Changes to a nanobody against the McjB C-terminal domain-containing protein

The target is a microcin J25-processing protein McjB C-terminal domain-containing protein, or possibly one domain of it: MFDRKTFLLFAEAFLYLGWARILLYFPFAKISPLLGRRSMETPEVHDPSDTKTMKHIRSAIHIASRHTFWESKCLVRAIAGMKMLEKRNLHSTLYLGTGKNKNGELIAHAWLRSGSIYITGAEMMKQFVVVEKFAKSAGTDS

The starting binder is a nanobody (VHH): QVQLQESGGGLVQPGGSLRLSCAASGTIHGWFVGGWYRQAPGKERELVASILVFRPPKYAESVEGRFTISRDNVKNTLYLQMNSLKPEDTAMYYCRDVLWNSWGQGTQVTVSS

In silico complex, binder last:
């Protein structure tokens, strides 16, 4: 479990979590294109041969986010996951949702899906209403 | 972090109007998920109006039809237009940014004759 390949994946996740955290200091107009095409989704199916990679990315982000010295918000985790998938030519859909907590206060959540697998934020997603989504297509440069 | 500053409160007669402003500084987002809350002395803070990206605004029943929430993305400012003010609207009004879980310092609105 703790081989060189796994360690490098954790290191990558940690760096992308940091990178994603820094992105939140920029205007949304500059960040939005990085998330993909607005109001679109990628297919809910994927090549079965990619499942292992997708699950390793999910685990790496989950574990790495517990060890950051900054708070890793759901949006930070989703952006980091989107980028790690993009590097491996895997498509993804980032969802933004809203809801209310028990005190009637507005809350928001972000989660990420690749094919049939949810990479970040799936545990709470049913408690939120989707208000926007971004599709990041897989592929090489045109 | 986003810093929020409310303004526009004051003393007004019943039936009057005020426009509250919430200027956001620091990090600016192209979408704004937040709202206005109020807290009268001795009462719990309550949500008055909320604005959600890509959704219509929502209002508390006690203010529906009288208050209007809006935003100016160029100035990165959230507004609350308060019409037909009543003494029951007297409270400290706060704006909130949900993404950064940030609150303003508050602005006092007092409605009395």
């Amino acid at each position: 479990m703790f081989d060189r390949k796994t360690f490098l994946l954790f290191a990558e996740a940690f760096l992308y979590l940091g990178w994603a955290r820094i992105l939140l200091y920029f205007p949304f107009a500059k960040i939005s294109p990085l998330l993909g095409r607005r109001s679109m989704e990628t297919p809910e199916v994927h090549d079965p041969s990619d499942t292992k990679t997708m699950k390793h990315i999910r685990s790496a982000i989950h574990i790495a986010s517990r060890h950051t010295f900054w708070e890793s918000k759901c949006l930070v985790r989703a952006i980091a996951g989107m980028k790690m998938l993009e590097k491996r030519n895997l498509h993804s859909t980032l969802y933004l949702g809203t809801g209310k907590n028990k005190n009637g206060e507005l809350i928001a959540h972000a989660w990420l899906r690749s094919g049939s697998i949810y990479i970040t934020g799936a545990e709470m997603m049913k408690q939120f209403v989707v208000v926007e989504k971004f599709a990041k297509s897989a592929g090489t440069d045109s | 972090q986003v810093q929020l500053q409310e303004s526009g409160g004051g003393l007004v007669q019943p039936g009057g109007s005020l426009r509250l402003s919430c200027a956001a500084s620091g990090t600016i987002h192209g979408w704004f998920v937040g709202g206005w809350y109020r807290q009268a002395p001795g009462k719990e803070r309550e949500l008055v109006a909320s604005i959600l990206v890509f959704r219509p605004p929502k209002y508390a029943e006690s203010v529906e039809g009288r208050f209007t929430i809006s935003r100016d993305n160029v100035k990165n400012t959230l507004y609350l237009q308060m019409n037909s003010l009543k003494p029951e609207d007297t409270a400290m009004y706060y704006c909130r940014d949900v993404l950064w879980n940030s609150w303003g310092q508050g602005t006092q609105v007092t409605v009395s004759s």

Numbering is sequential along each chain and follows no antibody scheme. The site spans a helical region of the target, including Arg21, Leu24, Tyr25 and Phe28, and strands around target Leu96, Leu106 and Val131. At the start, the binder's CDR1 loop lies on the helical side, CDR2 mostly on the strands, and CDR3 across both. Binder Tyr37 and Arg96 each form a hydrogen bond to the backbone of target Leu106.

All structures and effects described here are computed predictions, unverified by experiment. Each round builds on, and is compared with, the best design so far, called the reference. Changes always name binder residues.

Round 1 is Arg55Phe + Trp100Ile, and the predicted strength of binding shrinks sharply. In the reference, binder Arg55 hydrogen bonds to the backbone of target Val130, and binder Trp100 rests on target Arg21, Leu24 and Lys73. The variant cannot be placed reliably. A phenyl ring cannot form that bond and isoleucine covers less surface than tryptophan, so either change may be costly.

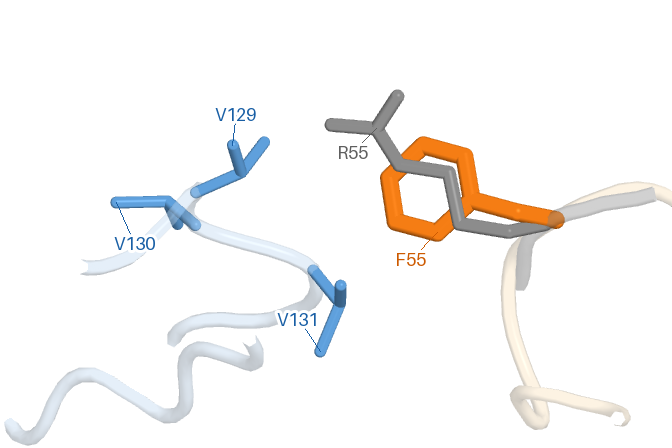
Arg55Phe overlaid on the reference pose near target Val130 and Val131, with the old side chain gray, the new one orange and target residues blue. Each close-up shows one of several predicted models, with close polar atoms joined by dashes; the text follows the consensus of the predictions, so the two can differ.

In round 2, Gly30Leu + Val98Ile is predicted to leave an about equally good binder, and the reference stays. Binder Gly30 grazes target Phe28, whereas leucine finds no lasting contact. Binder Ile98 keeps target Leu106 and Ile107 but gives up Ala108, which binder Phe32 and Leu99 pick up. Binder His29 gains a hydrogen bond to the target Phe26 backbone, while binder Tyr37 loses its bond and binder Trp100 leaves target Leu24. These exchanges plausibly cancel.

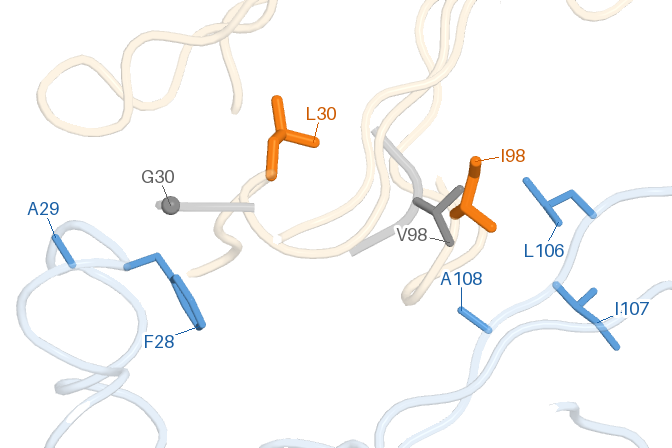
Gly30Leu and Val98Ile with target Phe28, Leu106, Ile107 and Ala108.

In round 3, His29Arg + Leu99Arg seems to diminish modelled affinity greatly. Binder His29 and Leu99 lie against target Leu24 and Leu75 respectively, and no dependable pose emerges once they are replaced. Both changes bring a positive charge toward a nonpolar side chain, a likely mismatch.

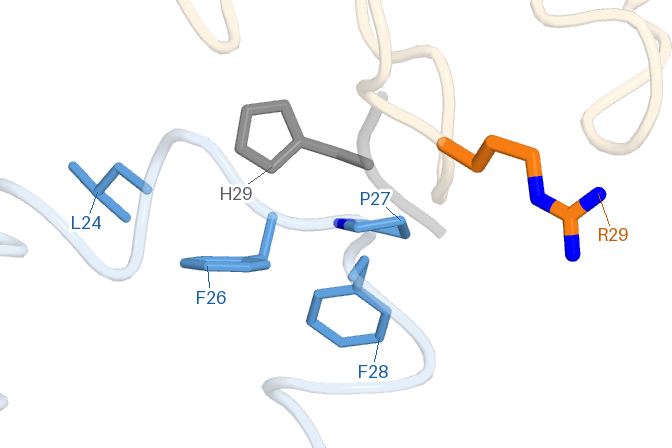
His29Arg overlaid on the reference pose near target Leu24 and Phe28.

Round 4 looks at Gly30Tyr + Leu99Asp, and the predicted call is much reduced binding. The variant's position is uncertain. Aspartate is a poor substitute for leucine against target Leu75, and tyrosine adds a large ring where glycine just brushes target Phe28, but the two effects cannot be separated.

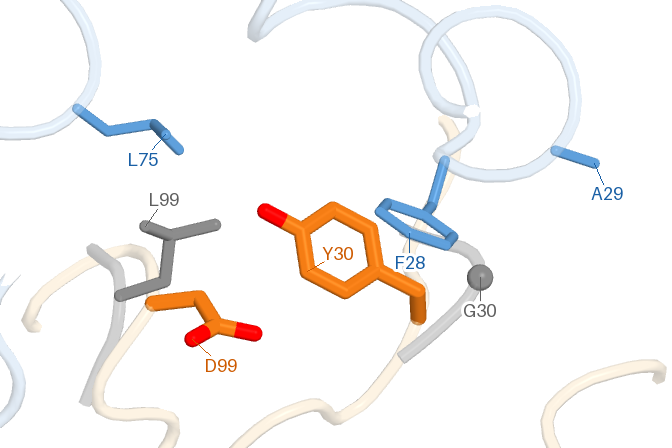
Gly30Tyr and Leu99Asp overlaid on the reference pose near target Phe28, Ala29 and Leu75.

Round 5 is Thr27Ile + Phe54Leu, and the expected effect on affinity is detrimental. Binder Thr27 touches target Tyr25 and hydrogen bonds to its backbone, while binder Phe54 leans on target Arg38 and Glu132. With no trustworthy new pose, the lost hydroxyl and the lost aromatic face are both candidate causes.

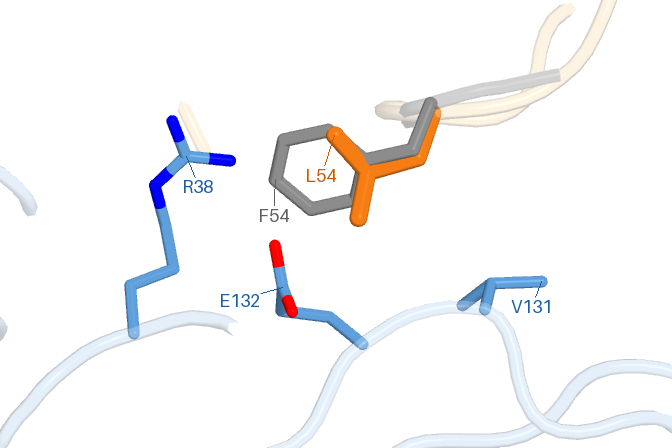
Phe54Leu overlaid on the reference pose near target Arg38, Val131 and Glu132.

In round 6, Thr27Val + Gly34Asp gives a large predicted loss of affinity. Valine keeps threonine's shape but lacks a hydroxyl to offer the target Tyr25 backbone. Aspartate adds a charge where binder Gly34 skims nonpolar target Leu106. Either could matter, though the new contacts are unresolved.

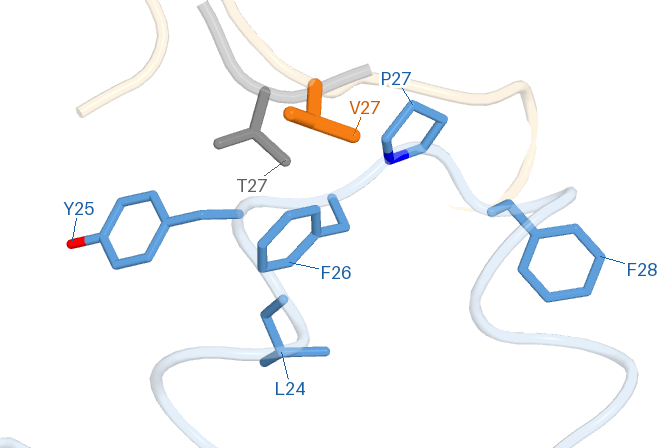
Thr27Val overlaid on the reference pose near target Leu24, Tyr25 and Phe26.

Round 7 is Phe54Tyr + Arg55Tyr, and computed binding strength falls steeply. Binder position 54 keeps a ring to offer target Arg38 and Glu132, but position 55 trades a flexible, charged donor for a rigid ring that may not reach the target Val130 backbone. There is no reliable pose to confirm this.

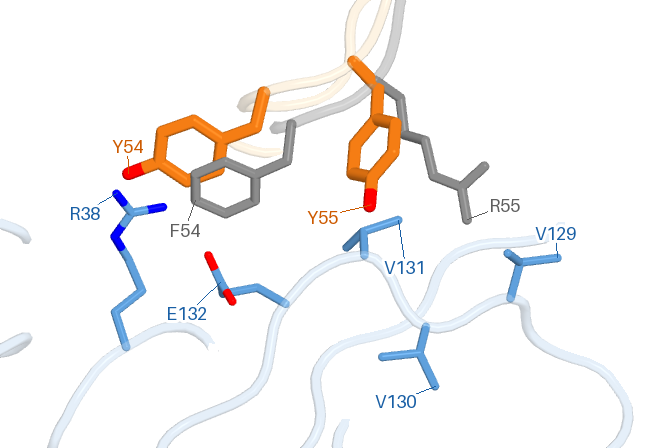
Phe54Tyr and Arg55Tyr overlaid on the reference pose near target Arg38, Val130 and Glu132.

In round 8, Leu52Ala + Arg55Glu is predicted to leave a far weaker binder. Its placement is unclear. Alanine is probably too short to replace binder Leu52 against target Thr98, and glutamate cannot donate arginine's hydrogen bond to the target Val130 backbone.

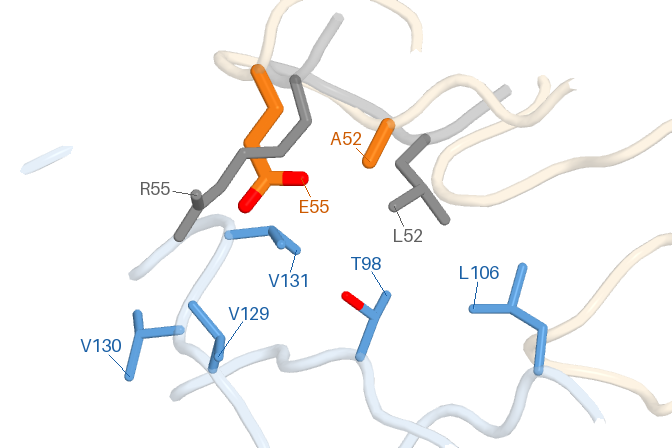
Leu52Ala and Arg55Glu with target Thr98, Leu106 and Val130.

In round 9, His29Phe + Trp31Leu appears to cut modelled affinity severely. Binder His29 sits on target Leu24, binder Trp31 has no persistent target contact, and the variant settles into no clear pose. The contacts do not explain so large a drop, since phenylalanine could in principle also pack against leucine.

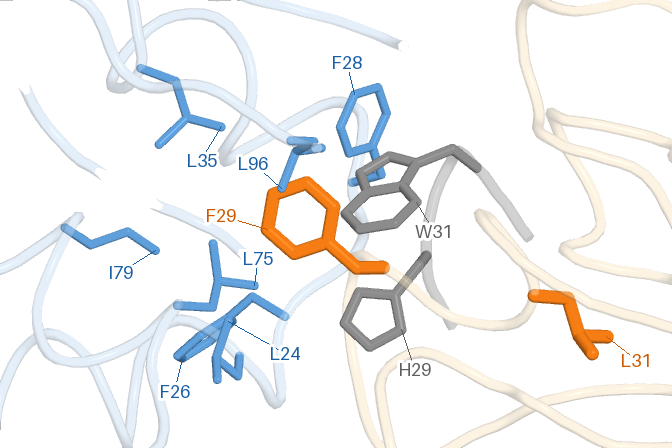
His29Phe and Trp31Leu with target Leu24, Phe28, Leu75 and Leu96.

Round 10 looks at Ile28Arg + Arg55Tyr, and the prediction is greatly reduced binding. Binder Ile28 makes only glancing contact with target Phe28, and the new arrangement is uncertain. As in round 7, the arginine that bonds to target Val130 is gone, which makes it a suspect without isolating it.

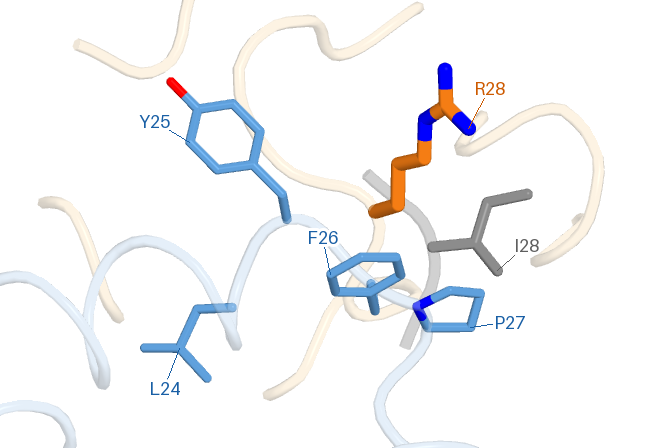
Ile28Arg with target Leu24, Tyr25, Phe26 and Pro27.

Round 11 is Trp31Ile + Arg96Trp, and the expected effect on affinity is strongly detrimental. Binder Trp31 has no stable contact to lose, but binder Arg96 bonds to the target Leu106 backbone. A bulky indole is unlikely to reproduce that geometry, although the variant yields no credible pose to check.

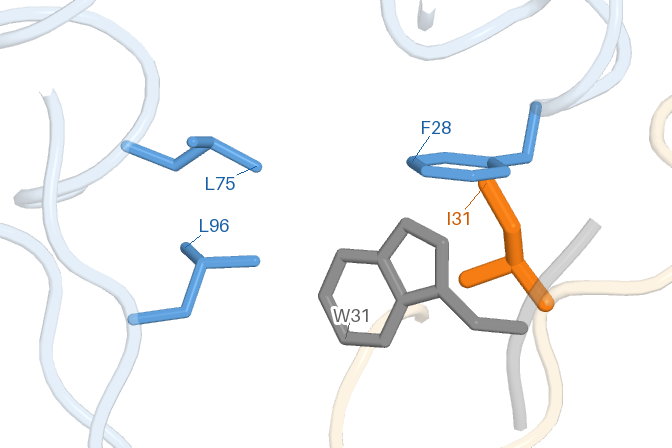
Trp31Ile overlaid on the reference pose near target Phe28, Leu75 and Leu96.

In round 12, Val33Leu + Leu52Phe gives a predicted gain in affinity and becomes the reference. Binder Val33 only skims target Thr98 and Leu106, while the longer leucine packs against Leu106. At binder position 52, contact moves from target Thr98 to target Leu96, Val131 and Glu132. Elsewhere, binder Trp100 gains target Tyr25, binder Trp103 gains target Glu105, and binder Val98 loses target Ala108. The larger nonpolar side chains probably cover this largely hydrophobic strand surface better, with the credit belonging to the pair.

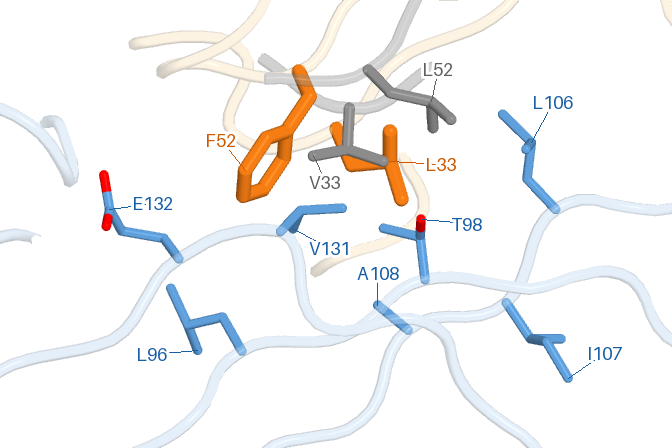
Val33Leu and Leu52Phe with target Leu96, Thr98, Leu106, Val131 and Glu132.

Round 13 is Gly30Thr + Phe32Leu, and the predicted strength of binding shrinks. Binder Thr30 rests on target Pro27, which glycine hardly reaches. Binder Leu32 keeps target Phe28 but loses the ring's contact with target Leu96, and binder Trp103 leaves target Glu105. The lost packing may outweigh the new contact.

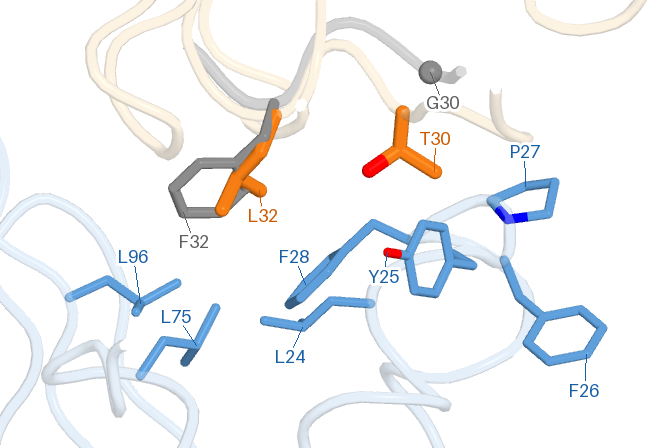
Gly30Thr and Phe32Leu with target Pro27, Phe28 and Leu96.

In round 14, Phe32Leu + Lys58Glu is predicted to leave a stronger binder, and both changes are carried forward. Binder Leu32 again keeps target Phe28 and drops target Leu96, so that loss alone cannot account for round 13. Binder position 58 makes no steady contact as either lysine or glutamate. Binder Phe52 picks up packing against target Glu132 in this comparison, while binder Trp100 loses target Tyr25. These contacts do not clearly explain the gain, and the charge reversal may act indirectly.

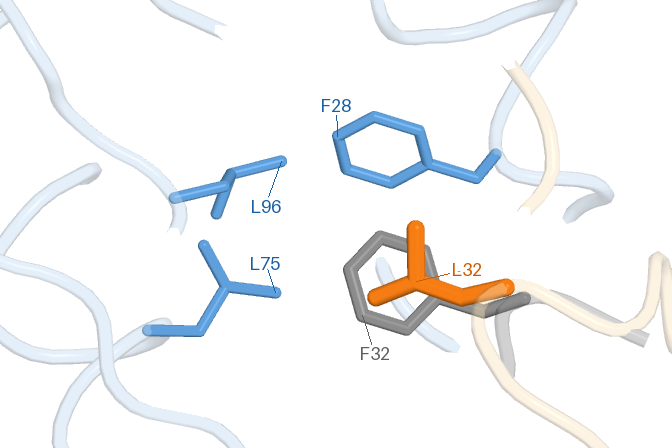
Phe32Leu with target Phe28, Leu75 and Leu96.

In round 15, Gly34Leu + Phe52Glu seems to diminish computed affinity. Binder Glu52 touches and hydrogen bonds to target Thr98, giving up target Leu96, Val131 and Glu132. Binder Leu34 finds no lasting partner, where glycine grazes target Leu106. The pose shifts: binder Ile28 moves from target Pro27 to Leu24, binder Leu32 moves from target Phe28 to Leu96, binder Trp31 meets target Phe28, and binder Tyr37 leaves target Glu105. The polar bond is probably poor compensation for the ring's packing.

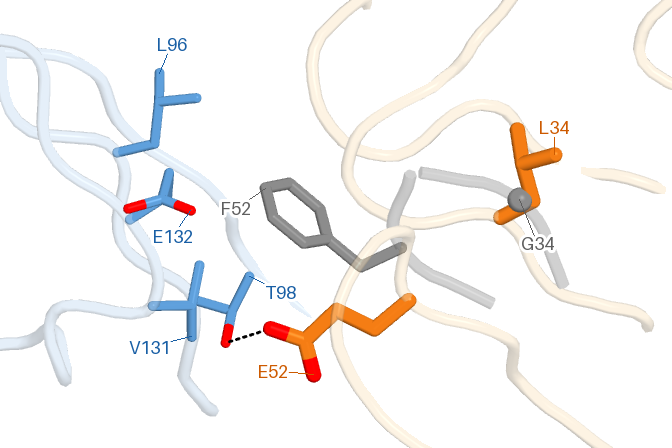
Gly34Leu and Phe52Glu with target Leu96, Thr98, Val131 and Glu132.

Round 16 looks at Gly30Thr + Trp31Ile, and the predicted call is reduced binding. In place of glycine's light touch on target Pro27, binder Thr30 bonds to the backbone of target Phe26 and Phe28 and packs against the latter. Binder position 31 still has no steady contact. The binder shifts, with its Leu99 reaching target Ala108 and His109, while its Tyr37 loses both target Glu105 and the bond to target Leu106. Gains on the helical side may come at the expense of the strand.

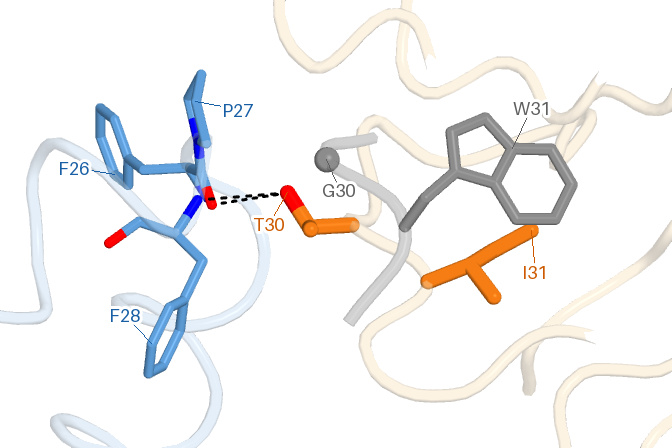
Gly30Thr and Trp31Ile with target Phe26, Pro27 and Phe28.

Round 17 is Gly30Thr + Gly34Trp, and the expected effect on affinity is beneficial, making this the reference. Binder Thr30 now packs against target Leu24 and Phe28, hydrogen bonds to the backbone of the former, and makes a backbone-to-backbone bond with the latter. Binder Trp34 has no consistent contact, even with target Leu106, so its role is unexplained. Threonine's hydroxyl and methyl plausibly suit this mix of exposed backbone and nonpolar side chains, but rounds 13 and 16 suggest that any benefit depends on the accompanying changes.

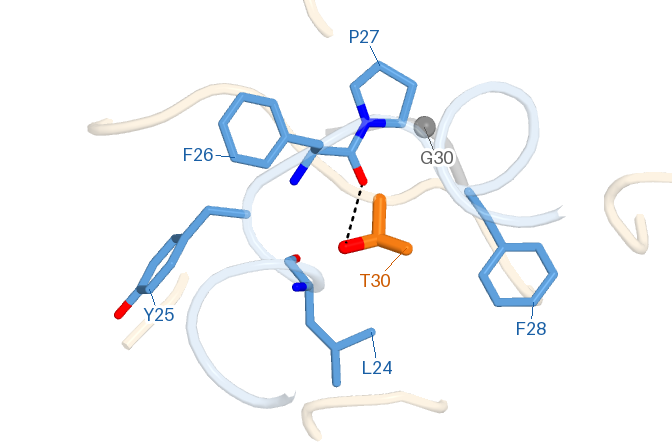
Gly30Thr with target Leu24, Pro27 and Phe28.

In round 18, Arg55Asn + Arg96Lys gives a predicted loss of affinity. In the reference, binder Arg55 lies against target Val131 and bonds to its backbone, whereas asparagine scarcely reaches it. Binder Lys96 swaps the bond to the target Leu106 backbone for a salt bridge with target Glu105. Binder Phe54 also loses target Ser32, and binder Trp103 loses target Glu105. The salt bridge apparently does not repay these losses.

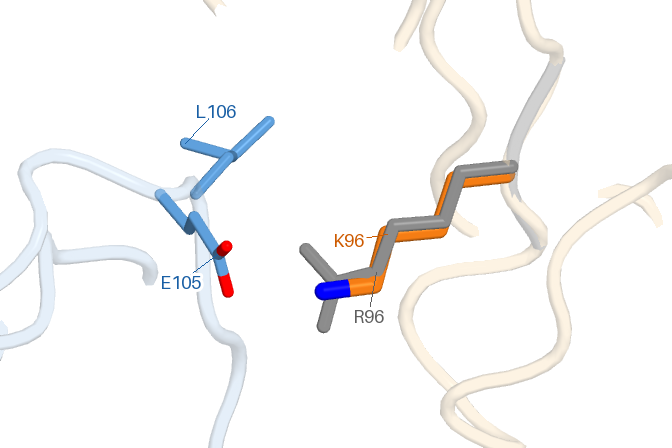
Arg96Lys with target Glu105 and Leu106.

The best design comes from round 17 and carries Gly30Thr + Phe32Leu + Val33Leu + Gly34Trp + Leu52Phe + Lys58Glu. It is predicted to bind far better than the start, with moderate confidence in the modelled interface.

Its sequence is: QVQLQESGGGLVQPGGSLRLSCAASGTIHTWLLWGWYRQAPGKERELVASIFVFRPPEYAESVEGRFTISRDNVKNTLYLQMNSLKPEDTAMYYCRDVLWNSWGQGTQVTVSS

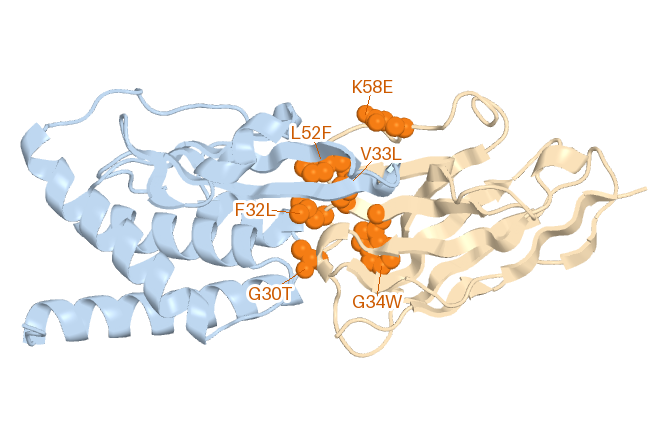
The final complex, with the target pale blue, the binder pale orange and side chains that differ from the start as orange spheres.

Against this target, the predictions favor nonpolar packing combined with hydrogen bonds to the target backbone. On the strands, that means binder Leu33, Leu47 and Val98 around target Leu106, and an aromatic ring at binder position 52 against target Leu96 and Val131. Long donors at binder Tyr37, Arg55 and Arg96 reach the strand backbone. On the helical side, the favored binder has small, hydroxyl-bearing Thr27 and Thr30, with Leu32 and Phe54 on target Phe28 and its Trp100 on target Arg21 and Leu24.

The predictions disfavor variants that replace binder Arg55, Arg96 or Trp31, despite that tryptophan's lack of steady contact, and those that put a charge at binder packing positions 29, 52 or 99. Every change comes in a pair, so these preferences are firmer for the combinations than for any single residue.